# Design review: a nanobody against quinol monooxygenase YgiN

The target is quinol monooxygenase YgiN from Bacteroidota.

Target sequence: MKAVKVTYTVAREFAEKNNQNIQAFLEEVKAIGDHGMRYHVFLAEDGKTFTHLSIYNNDASQKRFLALKTFLTFQQQRDENLESEPRIEALNLLHTSHAVFN

Starting nanobody, numbered sequentially along the chain: QVQLVESGGGLVQAGGSLRLSCTASGYISSLHRIAWYRQAPGKERELVAAISKKGTTRYADSVKGRFTISRDNTKNTVSLQMDSLKPEDTAVYYCNARKMFPGDFFTKSFWGQGTQVTVSS

Predicted starting complex, target first:
């Protein structure tokens, strides 16, 4: 089980498009069915800083997600509109209030 | 691995100009984004200017109208023309590139070693 936190800031005029691109890749994930991941995206009070928190049950689930065309499109367009370099943190899941996976 | 080498830093009087250059070990046309960042003593590293693979440019508000980023795919370089320099532009300037590796984790970021720019009053 693997967890990753990514925080980044985009240009304000791109924030709505970034949100739309995130919706698109999550729709593709949902269409997979048993995708082996839990994915949450948060928007800070400034309206342009995003935090992605992802949990994968194994490396294969993560690899499949990272190869989705909609996710690659999101990365490309986000990277063109960054105001700062993304901060990426690998995390260990210590405690949960519910089972994360079956 | 992308290696980036900066050049063109130095000492200049306020109001003067410098041109920074960044050369990559591979083709810069394969890079999603090339950017200049700067870091003054005791400050966080901040974006100065960026240019996308498609040629779209972005500038920090503090440098708009004074700095110009450009790329030359035939010379495999990205340049930052810095005009009307101010003492507050004094910093180490870093070239940064991002490249997408399909089937890997996230896009990867590569940094040069930095070049000092000092603007005297």
């Amino acid at each position: 089980m693997k967890a990753v936190k990514v925080t980044y800031t985009v240009a304000r005029e791109f924030a709505e498009k970034n949100n739309q691109n995130i919706q698109a890749f999550l729709e593709e994930v949902k269409a997979i069915g048993d995708h082996g991941m839990r994915y949450h995206v948060f928007l800070a009070e400034d309206g342009k800083t995003f935090t992605h928190l992802s949990i994968y049950n194994n490396d294969a689930s993560q690899k499949r997600f990272l190869a989705l065309k909609t996710f690659l499109t999101f990365q490309q367009q986000r990277d063109e509109n960054l105001e700062s370099e993304p901060r990426i943190e690998a995390l260990n899941l210590l405690h949960t209030s519910h089972a994360v996976f079956n | 691995q992308v290696q980036l080498v900066e050049s063109g830093g130095g000492l200049v009087q306020a109001g003067g100009s410098l041109r920074l250059s960044c050369t990559a070990s591979g083709y810069i046309s394969s890079l999603h984004r090339i950017a200049w960042y700067r870091q003054a003593p005791g400050k966080e590293r901040e974006l100065v200017a960026a240019i996308s693979k498609k040629g779209t440019t972005r500038y920090a508000d503090s440098v708009k109208g004074r700095f110009t980023i450009s790329r030359d795919n035939t010379k495999n370089t990205v340049s930052l023309q810095m005009d009307s320099l101010k003492p507050e532009d004094t910093a180490v300037y870093y070239c940064n590139a991002r490249k997408m590796f399909p089937g890997d984790f996230f896009t990867k970021s590569f940094w040069g070693q930095g070049t000092q720019v000092t603007v005297s009053s």

All structures here are computed models, so every effect on binding is a prediction rather than a measurement.

## Trial 1: Ser52Arg

Ser52Arg changes a small CDR2 residue of the binder that rests against the target's Glu80. The variant is predicted to lose affinity relative to the starting design, which remains the baseline.

The complex can no longer be modeled reliably. Arginine could in principle pair with Glu80, but the site may have too little room for so long a side chain.

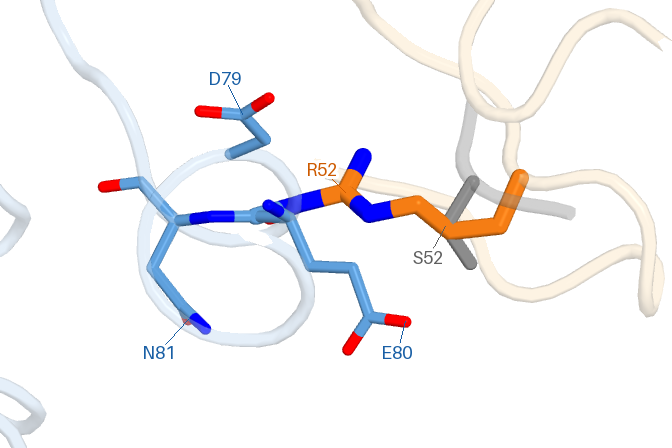
Ser52Arg beside target Asp79, Glu80 and Asn81, with the old side chain in gray, the new one in orange and target residues in blue. Each close-up shows one of several predicted models, with close polar atoms joined by dashes; the description keeps to bonds found in a majority of the models.

## Trial 2: His32Leu + Phe105Tyr

Before these edits, the binder's His32 in CDR1 touches target Gln76, and its Phe105 in CDR3 touches target Leu66. The predicted effect of His32Leu + Phe105Tyr is strongly favorable, and the pair enters the baseline.

Leu32 keeps Gln76 and adds Glu80. Tyr105 lies against the target's Val4, Val6, Leu66 and Ile88, hydrogen bonds to Tyr56 and Gln62, and makes backbone hydrogen bonds to Gln75 and Arg78. Binder Phe106 gains target Tyr8, while binder Arg33 and Tyr37 let go of Glu85. A ring tipped with a hydroxyl seems well suited to a nonpolar patch with polar partners nearby, but neither edit is tested alone, so the gain belongs to the pair.

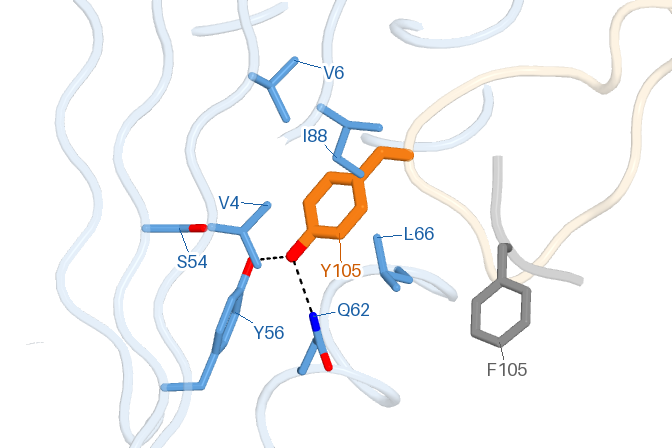
Phe105Tyr among target Val4, Val6, Ser54, Tyr56, Gln62, Leu66 and Ile88, with the old binder laid onto the new pose.

## Trial 3: Tyr105Gln

Tyr105Gln replaces the binder ring that spans the target's nonpolar patch and hydrogen bonds to Tyr56 and Gln62. As a result, computed affinity decreases, and Tyr105 stays.

Gln105 still reaches Val4 and Leu66 and bonds to Gln62, but it loses Val6, Ile88, Tyr56 and the backbone bond to Arg78. Binder Phe106 also parts from Tyr8. Glutamine apparently supplies some of tyrosine's hydrogen bonding without the broad surface needed to fill the site.

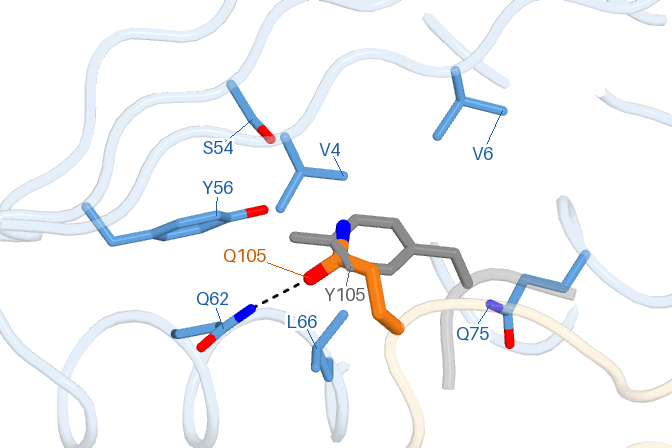
Tyr105Gln with target Val4, Val6, Ser54, Tyr56, Gln62, Leu66 and Gln75.

## Trial 4: Lys53Asn

Lys53Asn alters a CDR2 residue that only grazes target Glu80. The binder bearing it is expected to stick less well than the baseline, so Lys53 is retained.

Asn53 is just as marginal a contact. Elsewhere, some contacts form and others break, including that of binder Tyr105 with target Val4. The local contacts do not explain the loss, though lysine's positive charge may help at a distance beside this acidic stretch of the target.

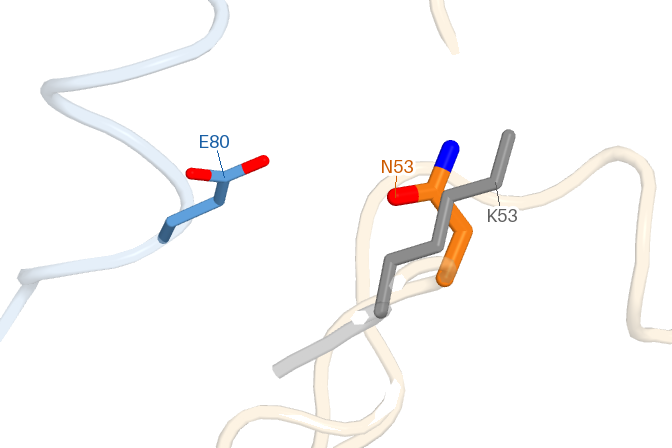
Lys53Asn near target Glu80.

## Trial 5: Phe106Tyr

Phe106Tyr adds a hydroxyl to a CDR3 ring that sits against the target's Val6, Tyr8, Arg78 and Pro86. The predicted outcome is a loss of affinity, and the baseline is unchanged.

Tyr106 gives up those partners for Leu66 and Ile88, while binder Tyr105 loses Val4. The original site probably cannot accommodate the hydroxyl, forcing the ring elsewhere and disturbing its neighbor.

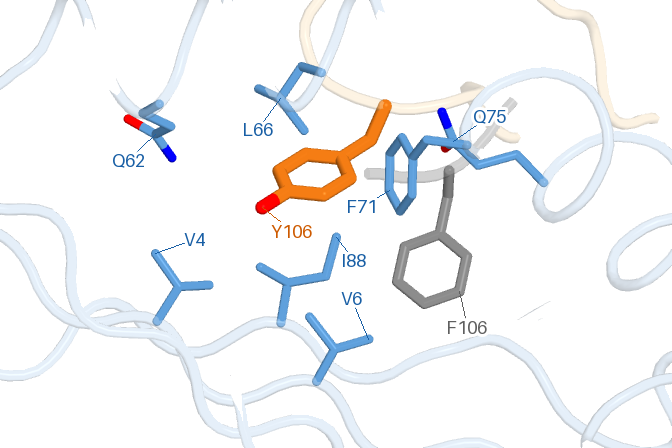
Phe106Tyr with target Val4, Val6, Gln62, Leu66, Phe71, Gln75 and Ile88.

## Trial 6: Gly103Ser

Gly103Ser puts a side chain on a CDR3 residue that merely brushes target Leu66. With this substitution, the binder is predicted to bind much less strongly, and Gly103 stays.

Ser103 finds no lasting partner. Binder Asp104 loses its backbone bond to Gln75, and Tyr105 loses Val4 and Val6. Glycine can adopt backbone angles that are costly for other residues, and the loop may need that freedom to seat Tyr105.

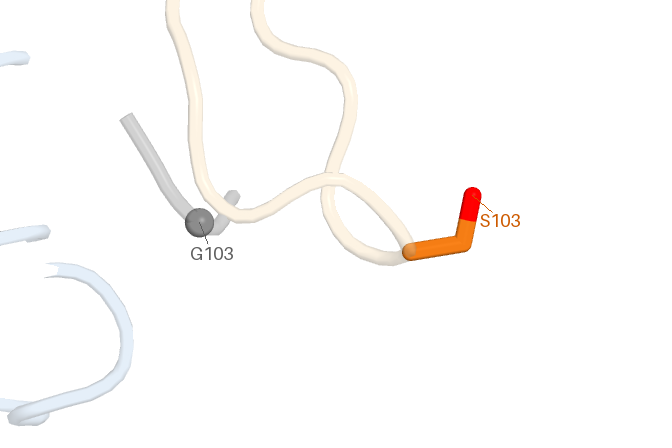
Gly103Ser with the old binder laid onto the new pose and no target residue close enough to draw.

## Trial 7: Asp104Gly

Asp104Gly removes a CDR3 side chain from a residue whose link to the target is a backbone hydrogen bond to Gln75. The variant is predicted to gain a great deal of affinity and becomes the baseline.

Gly104 keeps that bond, which needs no side chain. Binder Leu32 adds target Asp79, and Arg33 bonds to the backbone of Glu80. These changes are modest for so large an effect. Glycine may ease the turn leading into Tyr105, and removing a negative charge may also help against a largely acidic surface.

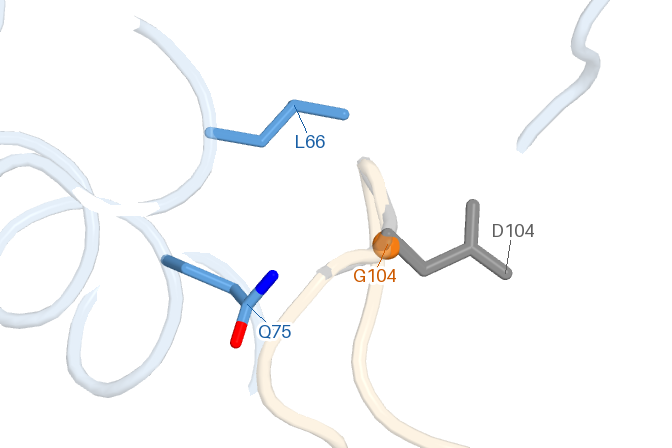
Asp104Gly with target Leu66 and Gln75.

## Trial 8: Arg58Leu + Phe106Val

The binder's Arg58, in CDR2, touches target Ala11 and hydrogen bonds to Asn81, while its Phe106 contacts Val6, Tyr8, Arg78, Pro86 and Ile88. The computed effect of Arg58Leu + Phe106Val on binding is strongly unfavorable, and neither edit is kept.

Leu58 touches Ala11 and Asn81, but its side chain cannot hydrogen bond. Val106 leaves the phenylalanine's site and only skims Gln75, and binder Gly104 loses its backbone bond. Either edit could be responsible, since both give up interactions.

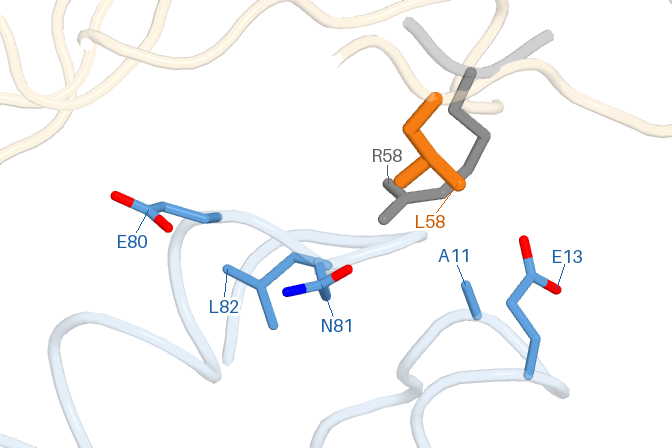
Arg58Leu with target Ala11, Glu13, Glu80, Asn81 and Leu82.

## Trial 9: Pro102Arg

Pro102Arg changes a CDR3 residue in glancing contact with target Leu72. Predicted affinity decreases sharply as a result, so the baseline keeps Pro102.

The variant has no dependable bound model. Because proline contributes so little direct contact, its value may lie in shaping the loop ahead of Gly103 and Gly104. A large charged side chain could also be a poor neighbor for Leu72.

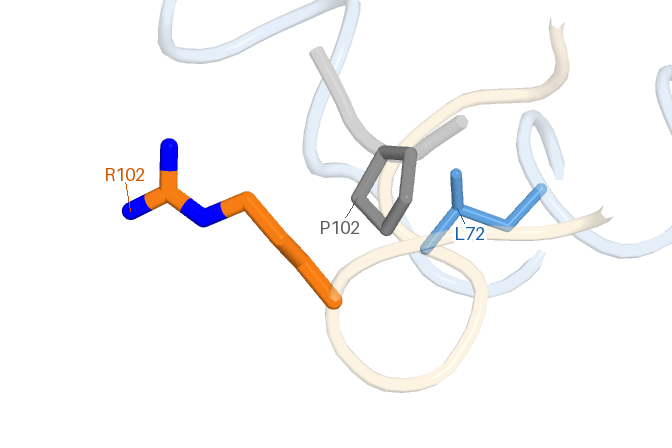
Pro102Arg near target Leu72, with the variant laid onto the earlier design's pose.

## Trial 10: Phe101Glu

Phe101Glu swaps a ring for an acid at a CDR3 position that hardly meets target Gln75. The binder bearing it is predicted to stick about as well as the baseline, and the edit is not carried forward.

Glu101 is equally remote from the target. Tolerance of such different chemistry suggests that this side chain faces mostly solvent.

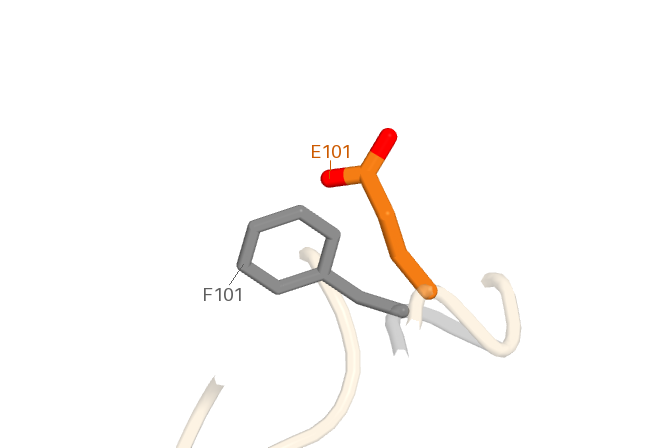
Phe101Glu, with no target residue close enough to draw.

## Trial 11: Met100Phe

Met100Phe replaces a flexible CDR3 side chain that leans on target Gln76. The predicted outcome is a gain of affinity, and Phe100 joins the baseline.

The ring covers Leu72, Gln75 and Gln76, although binder Thr107 loses its contact with Gln75. A broad, rigid side chain probably buries more of this helical surface than methionine does, including the nonpolar Leu72.

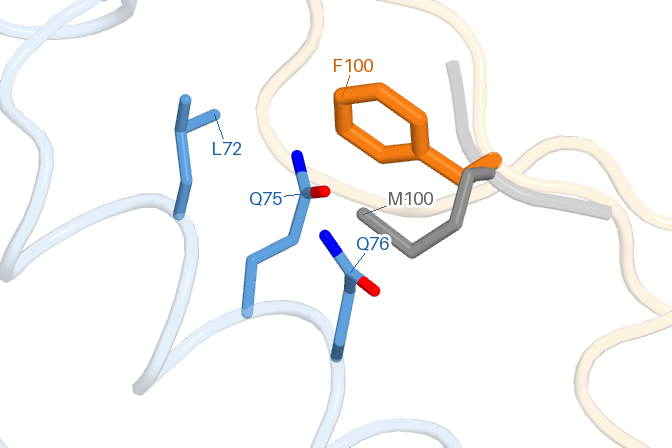
Met100Phe against target Leu72, Gln75 and Gln76.

## Trial 12: Phe106Tyr

Phe106Tyr returns, now alongside Gly104 and Phe100, with the binder's original ring contacting target Val6, Tyr8, Arg78, Pro86 and Ile88. With this substitution, the binder is expected to bind far less strongly, and Phe106 stays.

This time the model cannot place the binder with any certainty. The result agrees with trial 5 and again suggests that the site lacks room or a partner for the hydroxyl.

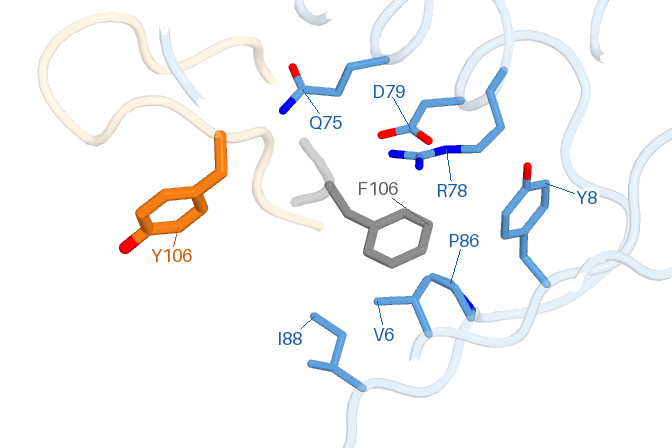
Phe106Tyr with target Val6, Tyr8, Gln75, Arg78, Asp79, Pro86 and Ile88, the variant laid onto the earlier design's pose.

## Trial 13: Phe106Asn

Phe106Asn puts a small amide in place of the same binder ring, which bridges from target Val6 and Tyr8 to Pro86 and Ile88. The variant is predicted to lose much of its affinity and is set aside.

Asn106 retains Pro86 and Ile88 but no longer reaches Val6, Tyr8 or Arg78. It forms no hydrogen bond to the target, so the cost may come from placing an unsatisfied amide against nonpolar residues.

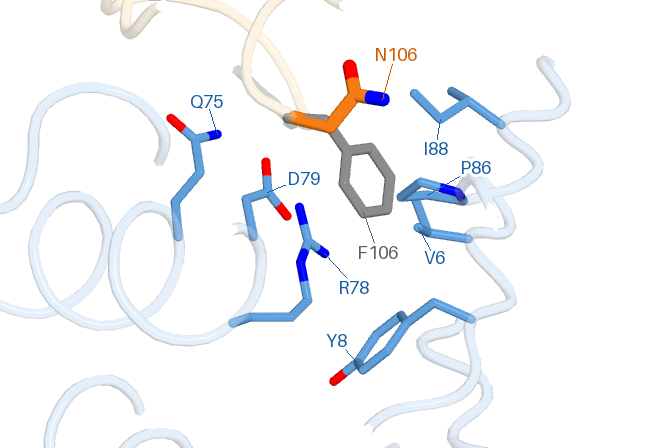
Phe106Asn with target Val6, Tyr8, Gln75, Arg78, Asp79, Pro86 and Ile88.

## Trial 14: Ser52Tyr

Ser52Tyr enlarges the CDR2 serine, which in this baseline only just reaches target Glu80. The modeled effect on binding is strongly unfavorable, and Ser52 is retained.

No trustworthy bound arrangement emerges. Tyrosine and arginine differ in chemistry but are both large, so crowding near Glu80 is the simplest reading of this result and of trial 1.

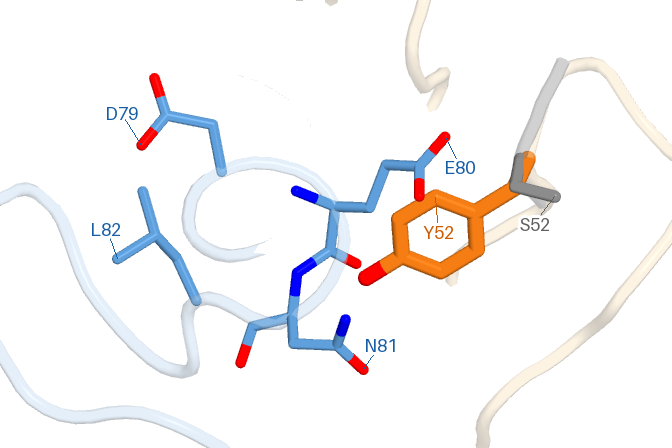
Ser52Tyr beside target Asp79, Glu80, Asn81 and Leu82, with the variant laid onto the earlier design's pose.

## Trial 15: Phe106Thr

Phe106Thr substitutes a small branched residue for the binder ring that contacts target Val6, Tyr8, Arg78, Pro86 and Ile88. Predicted affinity roughly holds, and the baseline keeps Phe106.

Thr106 touches only Pro86 and Ile88, just as Asn106 does, while binder Tyr105 gains a backbone hydrogen bond to Gln75. That bond may compensate, and threonine's methyl group may suit the site better than an amide. The contacts do not fully explain the difference, but an aromatic ring appears not to be essential here.

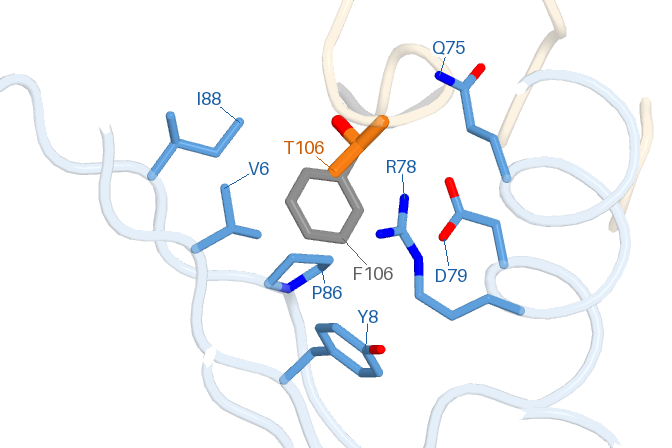
Phe106Thr with target Val6, Tyr8, Gln75, Arg78, Asp79, Pro86 and Ile88.

## Trial 16: Ser52Phe + Phe100Tyr

The binder's Ser52 lies at the edge of target Glu80, and its Phe100 covers Leu72, Gln75 and Gln76. Bearing Ser52Phe + Phe100Tyr, the binder is predicted to stick far less well than the baseline, and both edits are dropped.

The binding mode becomes too uncertain to read contacts from. The other large residues at position 52 make Phe52 the likelier cause, but the edits are not separated, and the effect of Tyr100 alone is unknown.

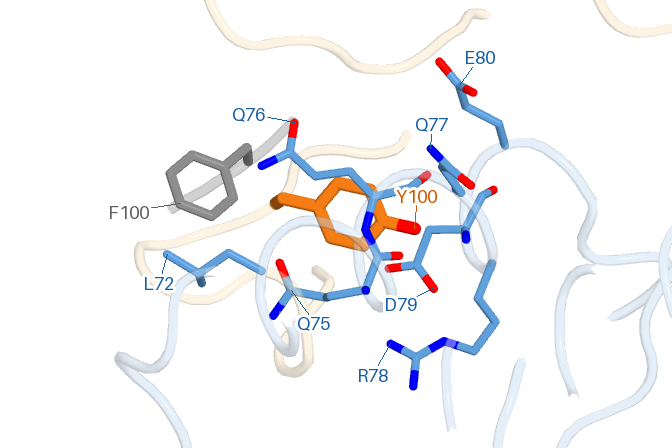
Phe100Tyr with target Leu72, Gln75, Gln76, Gln77, Arg78, Asp79 and Glu80, the variant laid onto the earlier design's pose.

## Trial 17: Tyr105Arg

Tyr105Arg replaces the binder ring that contacts target Val4, Val6 and Leu66 and hydrogen bonds to Tyr56 and Gln62. The predicted outcome is a large loss of affinity, and Tyr105 stays.

The model settles on no credible complex. Arginine would bring a charge into a largely nonpolar site, and like glutamine it lacks the ring that seems to fit there.

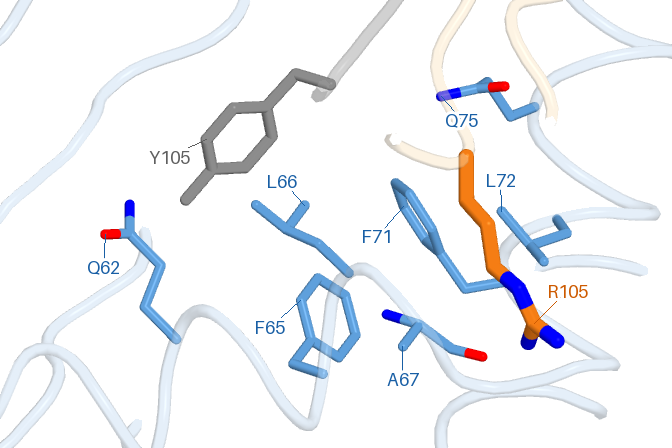
Tyr105Arg with target Gln62, Phe65, Leu66, Ala67, Phe71, Leu72 and Gln75, the variant laid onto the earlier design's pose.

## The final design

The best design is the baseline set in trial 11, carrying His32Leu + Met100Phe + Asp104Gly + Phe105Tyr. It is predicted to bind far better than the starting nanobody, and its interface is modeled with confidence.

Final sequence: QVQLVESGGGLVQAGGSLRLSCTASGYISSLLRIAWYRQAPGKERELVAAISKKGTTRYADSVKGRFTISRDNTKNTVSLQMDSLKPEDTAVYYCNARKFFPGGYFTKSFWGQGTQVTVSS

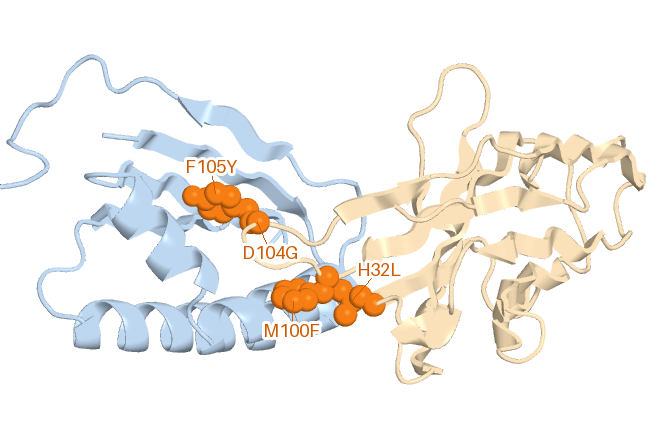
The final complex, with the target in pale blue, the binder in pale orange and side chains that differ from the start as orange spheres.

## What this target wants from a binder

The predictions favor a CDR3 that covers the nonpolar surface formed by the target's strands and adjoining helices. Tyrosine is the preferred residue at binder position 105, where it meets Val4, Val6 and Leu66 and bonds to Tyr56 and Gln62. Phenylalanine at 106 reaches Val6, Tyr8, Arg78, Pro86 and Ile88, with threonine a comparable alternative. Phenylalanine at 100 covers the helix around Leu72 and Gln76. Pro102, Gly103 and Gly104 seem to matter mainly for loop shape, while position 101 appears permissive.

The target's acidic residues are met by positive and hydrogen-bonding side chains in the final model. Binder Arg98 forms salt bridges with Asp79 and Glu85, and Arg58 pairs with Glu13 and bonds to Asn81. Arg33 bonds to the backbone of Glu80 and Leu82, Thr107 to Asp79, and Ser109 to Glu85. Leu32 lies along Gln76, Asp79 and Glu80, and framework residues Leu47 and Trp111 rest on Glu83 and Glu85. None of these positions is tested in isolation, so their individual worth is uncertain.

The predictions argue against bulk at binder position 52, asparagine in place of Lys53, arginine at 102, serine at 103 and aspartate at 104. They also disfavor glutamine or arginine at 105 and tyrosine or asparagine at 106. Overall, they favor a small residue at 52, glycines at 103 and 104, and well-fitted aromatic rings at 100, 105 and 106.